# Tuning a nanobody against a bacterial plasmid stabilization protein

The target is a small bacterial protein annotated as a plasmid stabilization protein. Its binding site lies mainly on helices, with a little help from a strand, and mixes hydrophobic side chains with charges of both signs.

The target sequence: MRLTFHPSVRKDLRGILGYYDERSDSAGDRFYAAFDDARQKIKMAPTQFHLLDDFRRRCDLAKFPYHLVFEIAQDEVFITVLRHNKRHPGLGLRRKRR

The starting binder, a 115-residue nanobody: QVQLVESGGGLVQAGGSLRLSCAASGFDIDDSFAAWYRQAPGKEREWVAAIYNFIDKKKYADSVKGRFTISRDNAKNTVYLQMNSLKPEDTAVYYCYVRLGGEYWGQGTQVTVSA

Co-folded model of the target and the binder:
């Protein structure tokens, strides 16, 4: 299934990597690996993830307190936000397809 | 099959330059994390440089900043390490590392910098 990202997800990721890189080089690398693992899981089986609401789903990153929010339409998975688990649940939900 | 093939190592005098290549096959590096590591005799393997391909962000170990440049060519599915102003302490076996769903290592290429 095709997987696409809202452009702001790249900004979300850069910000979080900046935070972890300040702690250590290995922490940033581990976060990126967890992000990469999560997007591969979504691509392979997007419907296995529980609904947050009528149409949005959540995939947690392993060993980090972050998750991806995405939706499925037609034959496409659209990832809208990468956010901390404790951030407001509305964060990034107004992001629209290009 | 996923493979990484390194090339470009060799013997060079201090102050010289070398360009290492890491050609990937069996997957697309555009979505990957890529890095170069090195291991000198009697030392632990150490990280040198990395590129987060998804966001085109590059990082360098303090010991190589300003001298080494990591880059990629997605059309050739290849990651590069340009090494300038080489010093004898840069002598090591250099390893390419790529992650996308799994971890992949190259065989290593020897870089020797003579005084």
């Amino acid at each position: 299934m095709r997987l696409t990202f809202h452009p702001s997800v790249r900004k979300d990721l850069r910000g979080i990597l900046g935070y972890y890189d300040e702690r250590s080089d290995s922490a940033g690398d581990r976060f990126y690996a967890a992000f990469d693992d999560a997007r591969q899981k979504i691509k392979m089986a997007p419907t296995q993830f529980h609904l947050l609401d009528d149409f949005r789903r959540r995939c947690d990153l392993a060993k980090f307190p972050y998750h991806l929010v995405f939706e499925i339409a037609q034959d496409e998975v659209f990832i809208t936000v990468l956010r901390h688990n404790k951030r407001h649940p509305g964060l990034g939900l107004r992001r629209k397809r290009r | 099959q996923v493979q990484l093939v390194e090339s470009g190592g060799g013997l060079v005098q201090a102050g010289g330059s070398l360009r290492l290549s890491c050609a990937a096959s069996g997957f697309d590096i555009d979505d990957s994390f890529a890095a170069w590591y090195r291991q000198a005799p009697g030392k632990e393997r150490e990280w040198v440089a990395a590129i987060y391909n998804f966001i085109d962000k590059k990082k360098y170990a303090d010991s190589v900043k300003g001298r080494f440049t990591i880059s990629r060519d997605n059309a050739k599915n290849t990651v590069y390490l340009q090494m300038n102003s080489l010093k004898p302490e840069d002598t090591a076996v250099y390893y390419c590392y790529v992650r996308l769903g799994g971890e992949y290592w190259g065989q290593g290429t020897q870089v020797t910098v003579s005084a």

Residues are numbered sequentially along each chain, not by an antibody scheme. All structures and changes in binding described here are computed predictions, and none is a measurement.

In the starting model, the binder's CDR2 loop puts F54 and I55 against the target's R10 and L13, and Y52 against its L17, D29 and Y32. The same loop's K57 and K59 reach an acidic patch formed by the target's D21, D25 and D29. CDR1 and CDR3 add contacts nearby. Each candidate is made from, and compared with, the best design so far, called the parent.

## 1. What does L100→K do in CDR3?

The edit is predicted to be neutral. The binder's L100 only grazes the target's D36 and Q40, and the lysine just brushes D36, without forming the salt bridge its charge would allow. Elsewhere, the binder's I55 gains a hydrogen bond involving the backbone with the target's R14. Position 100 seems too peripheral for the swap to matter, and the parent stays.

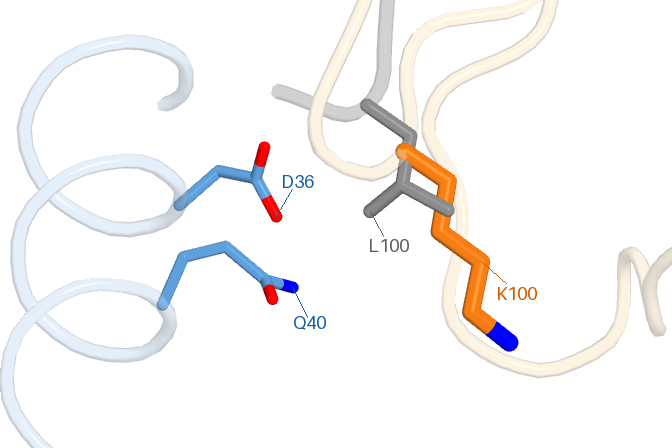
L100→K near the target's D36 and Q40, with the old side chain in gray, the new one in orange and target residues in blue. Only one of the repeated predictions is pictured each time, with dashes for its possible hydrogen bonds; the discussion ignores those that don't recur across predictions.

## 2. How does S32→T fare in CDR1?

The predicted effect is neutral, so the edit is not kept. The binder's S32 lightly touches the target's Y32, and threonine, one methyl group larger, also skims R39. The hydrogen bond between the binder's I55 and the target's R14 appears again, while the binder's F33 loses its packing on the target's D29. The methyl seems to fit without adding much.

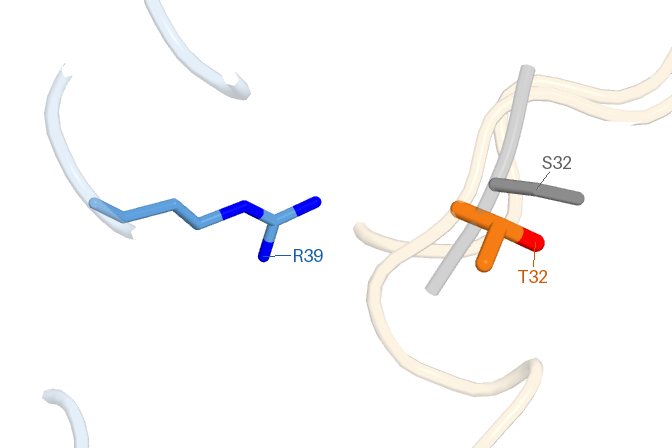
S32→T beside the target's R39.

## 3. What comes of Y52→Q + I55→V + K59→N?

Together, these CDR2 edits are predicted to be deleterious and are dropped. In the parent, Y52 lies against the target's L17 and Y32 and hydrogen-bonds to D29, I55 covers R10, L13 and R14, and K59 pairs with the acidic patch. The candidate has no reliable docked structure. Losing a ring, a methyl group and a positive charge could each hurt, and their effects cannot be separated.

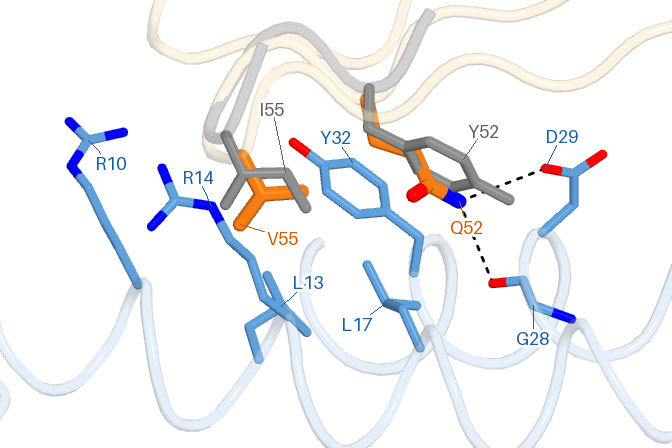
Y52→Q and I55→V among the target's R10, L13, R14, L17, D29 and Y32.

## 4. What happens with F54→V in CDR2?

This edit is predicted to be beneficial, and the candidate becomes the parent. The binder's F54 packs against the target's F5, R10, L13, Y32, F35 and R39, with backbone hydrogen bonds to R10 and Y32. Valine keeps only the packing on R10, L13 and Y32 and the bond to R10, while neighboring I55 gains its bond to the target's R14.

The contacts alone do not explain the gain, especially as that I55 bond also appears in neutral candidates. Perhaps an aliphatic side chain settles into this hydrophobic pocket more easily than a rigid ring.

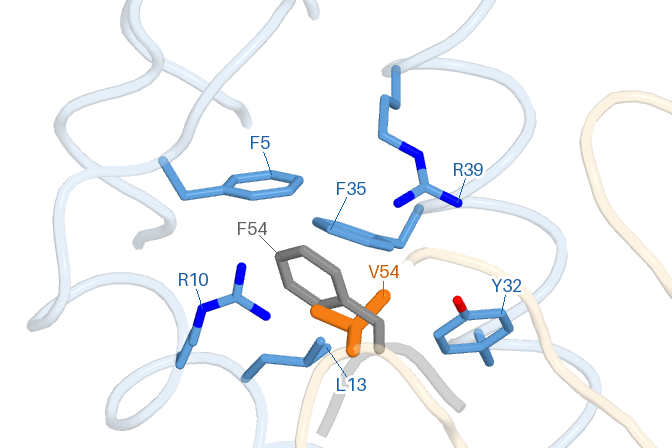
F54→V against the target's F5, R10, L13, Y32, F35 and R39.

## 5. Where does L100→P lead?

The prediction is deleterious, and the parent stands. The binder's L100 makes only glancing contact with the target's D36, R39 and Q40, and the proline version cannot be placed with confidence. Since lysine is tolerated here, the likelier problem is the backbone. Proline restricts its shape and could disturb the adjacent G101, whose backbone hydrogen-bonds to the target's D36.

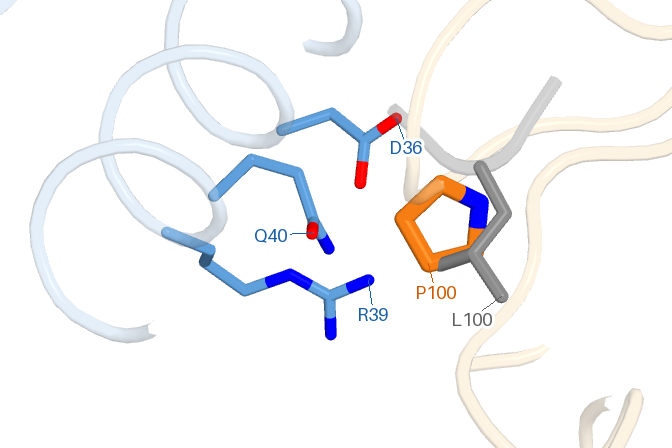
L100→P near the target's D36, R39 and Q40.

## 6. What is the effect of Y52→V + L100→Y + G102→Y?

The combination is predicted to be neutral and is not carried forward. At binder position 52, valine still packs on the target's Y32 but gives up L17 and the hydrogen bond to D29. In CDR3, Y100 now rests against the target's R39, and Y102 brushes Q40 where glycine brushed D36. The binder's D31 also gains packing on the target's F5, while V54 loses it on Y32. Gains and losses may simply cancel.

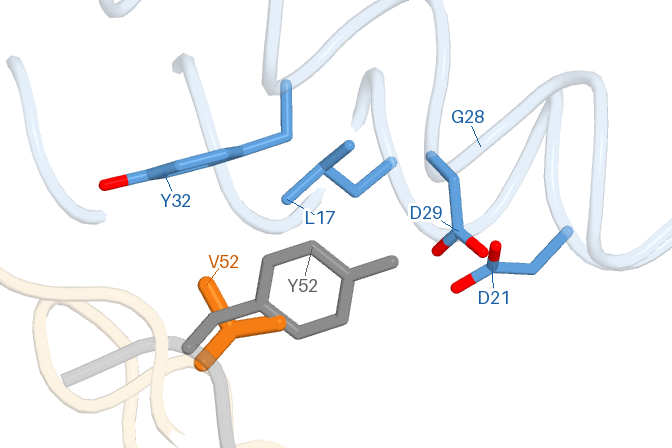
Y52→V with the target's L17, D21, D29 and Y32.

## 7. How does the binder respond to S32→L + Y52→H + G101→T?

This set is predicted to be strongly deleterious, and it is discarded. No dependable complex emerges, so only the old contacts offer clues. Leucine adds bulk where the binder's S32 skims the target's Y32. Histidine may not reach the target's L17 and D29 as tyrosine does, and threonine could constrain the backbone where G101 bonds to the target's D36. Any of these might contribute.

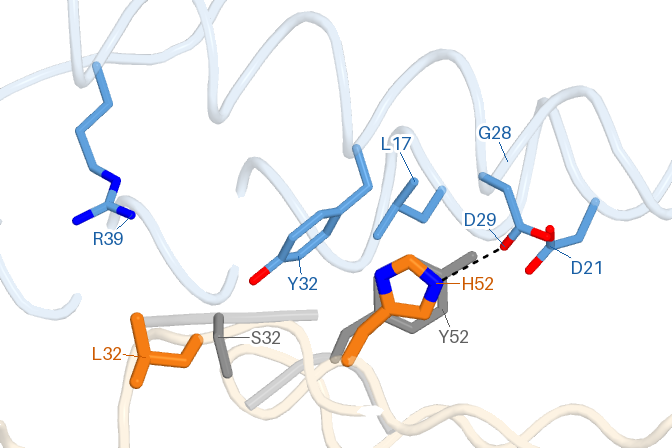
Y52→H and S32→L near the target's L17, D29, Y32 and R39.

## 8. What does Y52→F change?

The swap is predicted to be deleterious, leaving the parent in place. Phenylalanine retains the ring that packs on the target's L17 and Y32 but lacks the hydroxyl that bonds to D29, and the resulting binding arrangement is uncertain. That suggests the hydroxyl is useful, perhaps because a bare ring is a poor neighbor for a carboxylate. The bond is not indispensable, though: candidate 6 holds level without it, with a smaller residue here and other edits alongside.

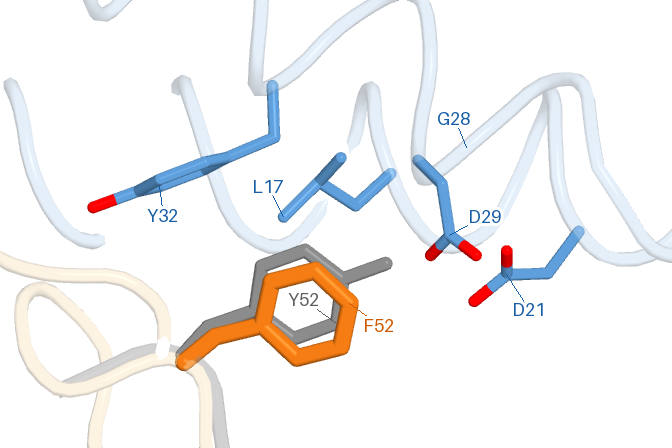
Y52→F facing the target's L17, D21, D29 and Y32.

## 9. How does D31→I play out in CDR1?

A deleterious effect is predicted, so aspartate stays. The binder's D31 makes backbone hydrogen bonds with the target's Y32 and R39, and the candidate yields no trustworthy complex. Isoleucine could in principle keep such bonds, so the contacts give no direct explanation. Its branching may shift the loop, or the negative charge may be useful near the target's arginines.

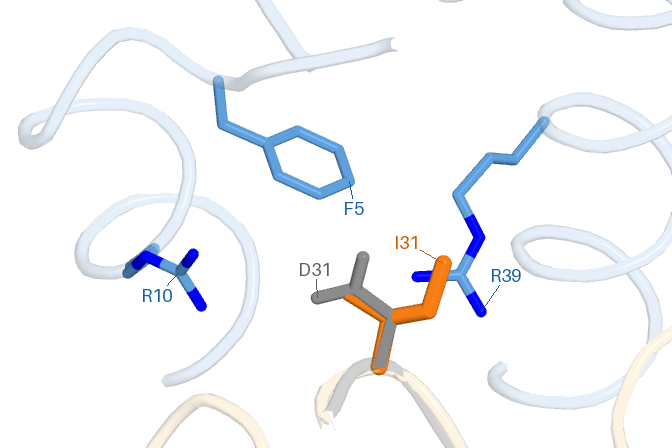
D31→I laid onto the parent's pose, near the target's F5, R10 and R39.

## 10. What follows from D31→I + F33→L + K59→Y?

These edits are predicted to be strongly deleterious, and none is kept. Besides repeating the previous edit, the candidate replaces the binder's F33 ring, which lies on the target's Y32, and removes the salt bridges from K59 to the target's D21, D25 and D29. Its placement is unresolved. The larger setback than with D31→I alone suggests an added cost at position 33, position 59 or both.

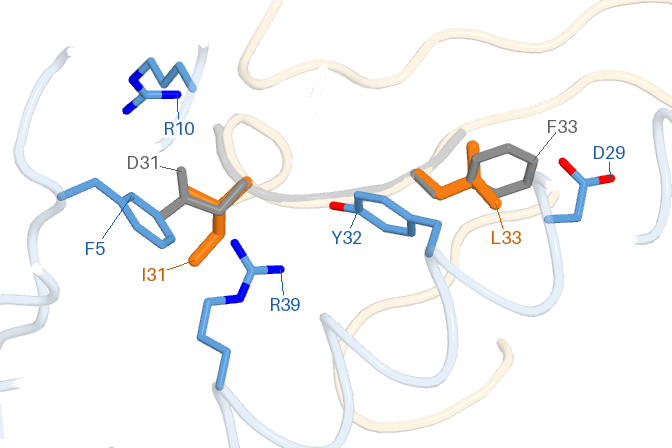
D31→I and F33→L laid onto the parent's pose, with the target's F5, R10, D29, Y32 and R39.

## 11. What about F33→V + Y52→F + K59→T?

The predicted outcome is strongly deleterious, and the parent is unchanged. Valine offers the target's Y32 less surface than F33 does, phenylalanine cannot hydrogen-bond to its D29, and threonine brings no charge to the acidic patch. There is no credible docked model to inspect. Stripping polar partners from the target's aspartates is a plausible cause, though only Y52→F has been tested alone.

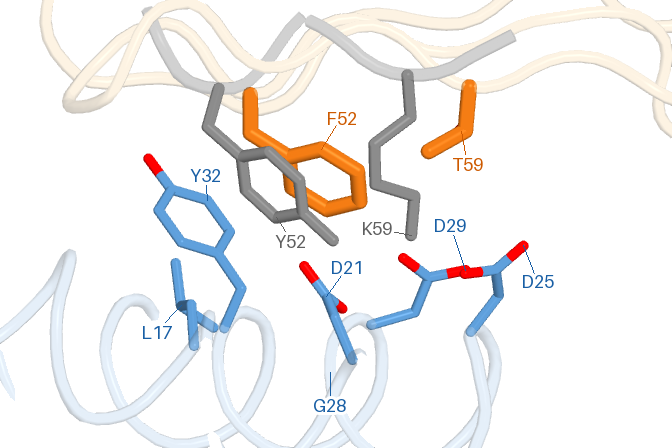
Y52→F and K59→T by the target's L17, D21, D25, D29 and Y32.

## 12. What does K57→L mean for CDR2?

Leucine is predicted to be deleterious and is rejected. The binder's K57 forms a salt bridge with the target's D21, which an uncharged side chain cannot replace. The candidate's position on the target is uncertain, but this single edit suggests that the charge pair is worth more here than extra hydrophobic surface.

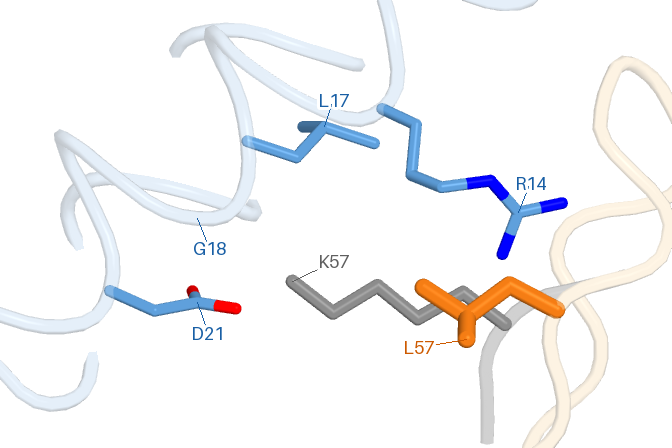
K57→L near the target's R14, L17, G18 and D21.

## 13. How does I55→D turn out?

This change is predicted to be deleterious, so isoleucine remains. The binder's I55 packs on the target's R10, L13 and R14 and has a backbone hydrogen bond with R14. An acid between arginines may look attractive, yet no convincing complex results. Arginine has a long hydrocarbon stem, and those stems, together with L13, probably present a greasy surface that suits isoleucine better.

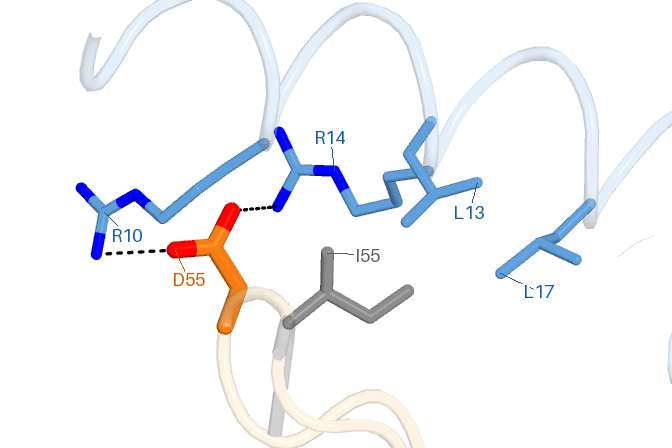
I55→D against the target's R10, L13, R14 and L17.

## 14. What does S32→I bring to CDR1?

The edit is predicted to be deleterious and goes no further. The binder's serine has only slight contact with the target's Y32, and the isoleucine version cannot be docked reliably. With threonine tolerated on the earlier parent and leucine part of a large setback, this position seems to prefer something small and polar.

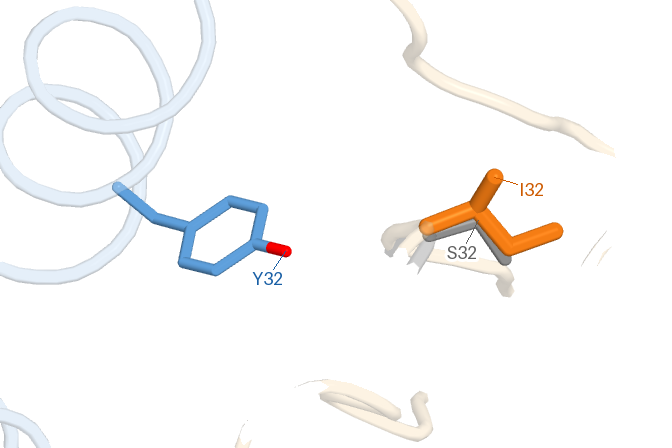
S32→I next to the target's Y32.

## 15. What is the result of F33→K?

Lysine is predicted to be strongly beneficial, and this candidate becomes the parent. The binder's F33 packs on the target's Y32, and K33 keeps that packing while adding a salt bridge to D29. Lysine likely suits both neighbors, offering a hydrocarbon stem to the ring and a charged tip to the acid, which the leucine and valine tried earlier cannot do. Elsewhere, the binder's D56 gains a backbone hydrogen bond with the target's R14, and R99 now packs on the target's Y32.

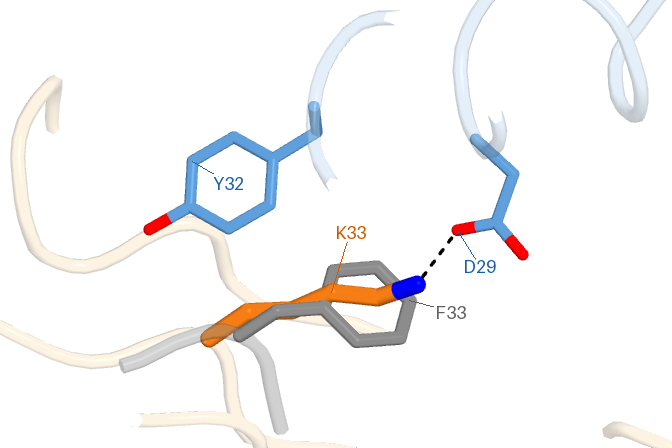
F33→K with the target's D29 and Y32.

## 16. How does D56→E affect CDR2?

The substitution is predicted to be deleterious, and the parent is retained. The binder's D56 has a backbone hydrogen bond with the target's R14, whereas glutamate only grazes that residue. The charge is unchanged, so the extra methylene may be altering the loop's local geometry.

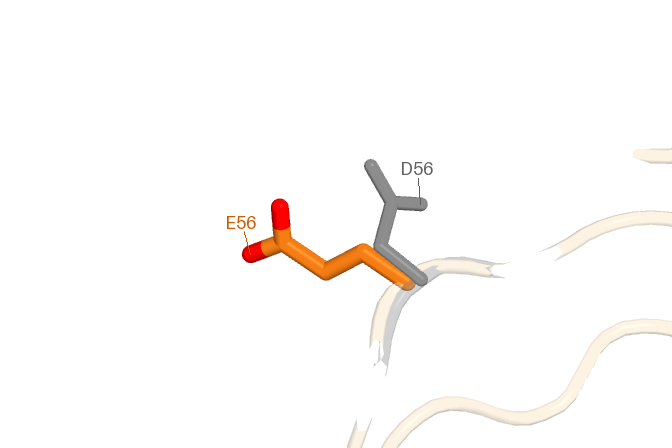
D56→E, with no target residue close enough to be drawn.

## 17. What do D28→T + N53→M + V54→L do together?

The trio is predicted to be beneficial, and all three edits are kept. Binder positions 28 and 53 have no persistent target contact before or after. L54 preserves valine's packing on the target's R10 and L13 and its backbone bond to R10, and also reaches F5 and F35.

Filling the pocket with a flexible aliphatic side chain is an appealing explanation, but no candidate isolates it, and the other edits could act through loop shape. The binder's D56 loses its bond to the target's R14, so that bond alone is unlikely to explain candidate 16.

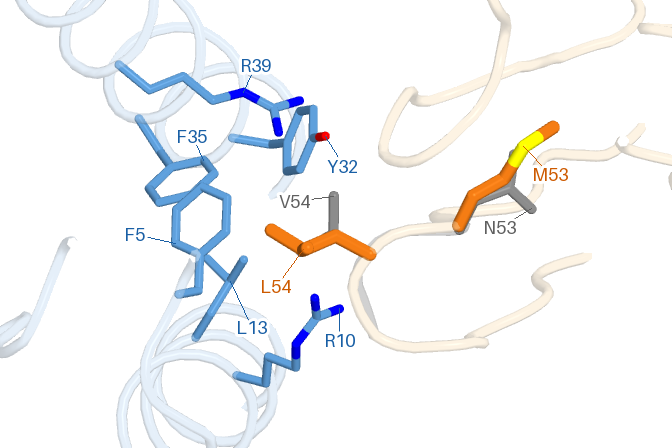
V54→L and N53→M near the target's F5, R10, L13, Y32, F35 and R39.

## What does this target want from a binder?

Candidate 17 is the best design overall, carrying D28→T + F33→K + N53→M + F54→L relative to the start. It has a confidently modelled interface and is predicted to bind much better than the starting nanobody.

The final sequence: QVQLVESGGGLVQAGGSLRLSCAASGFTIDDSKAAWYRQAPGKEREWVAAIYMLIDKKKYADSVKGRFTISRDNAKNTVYLQMNSLKPEDTAVYYCYVRLGGEYWGQGTQVTVSA

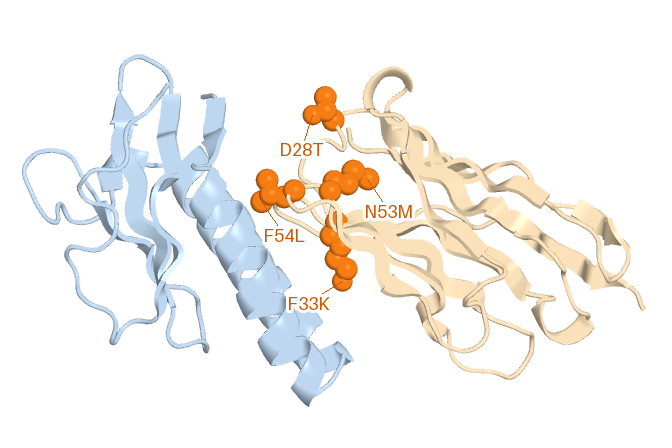
The whole final complex, with the target in pale blue, the binder in pale orange and side chains that differ from the start as orange spheres.

The predictions favor positive charge facing the target's acidic patch. The binder's K33 pairs with the target's D29, K57 with D21, and K59 with D21 and D25, although K59 is only ever changed alongside other edits. The binder's Y52 adds a hydroxyl for the target's D29 and a ring for its L17 and Y32.

Around the target's F5, R10, L13, R14 and F35, they favor aliphatic side chains: leucine or valine over phenylalanine at binder position 54, and isoleucine at 55. Farther along the site, the binder's R99 forms salt bridges with the target's D36 and D37, while D31 and G101 make backbone hydrogen bonds with the target's R39 and D36, respectively.

On the binder, the predictions argue against removing the lysines' charges, deleting just the hydroxyl of Y52, placing an acid at 55 or lengthening D56. They also disfavor bulky hydrophobic residues at 31 and 32, and proline at the otherwise tolerant position 100.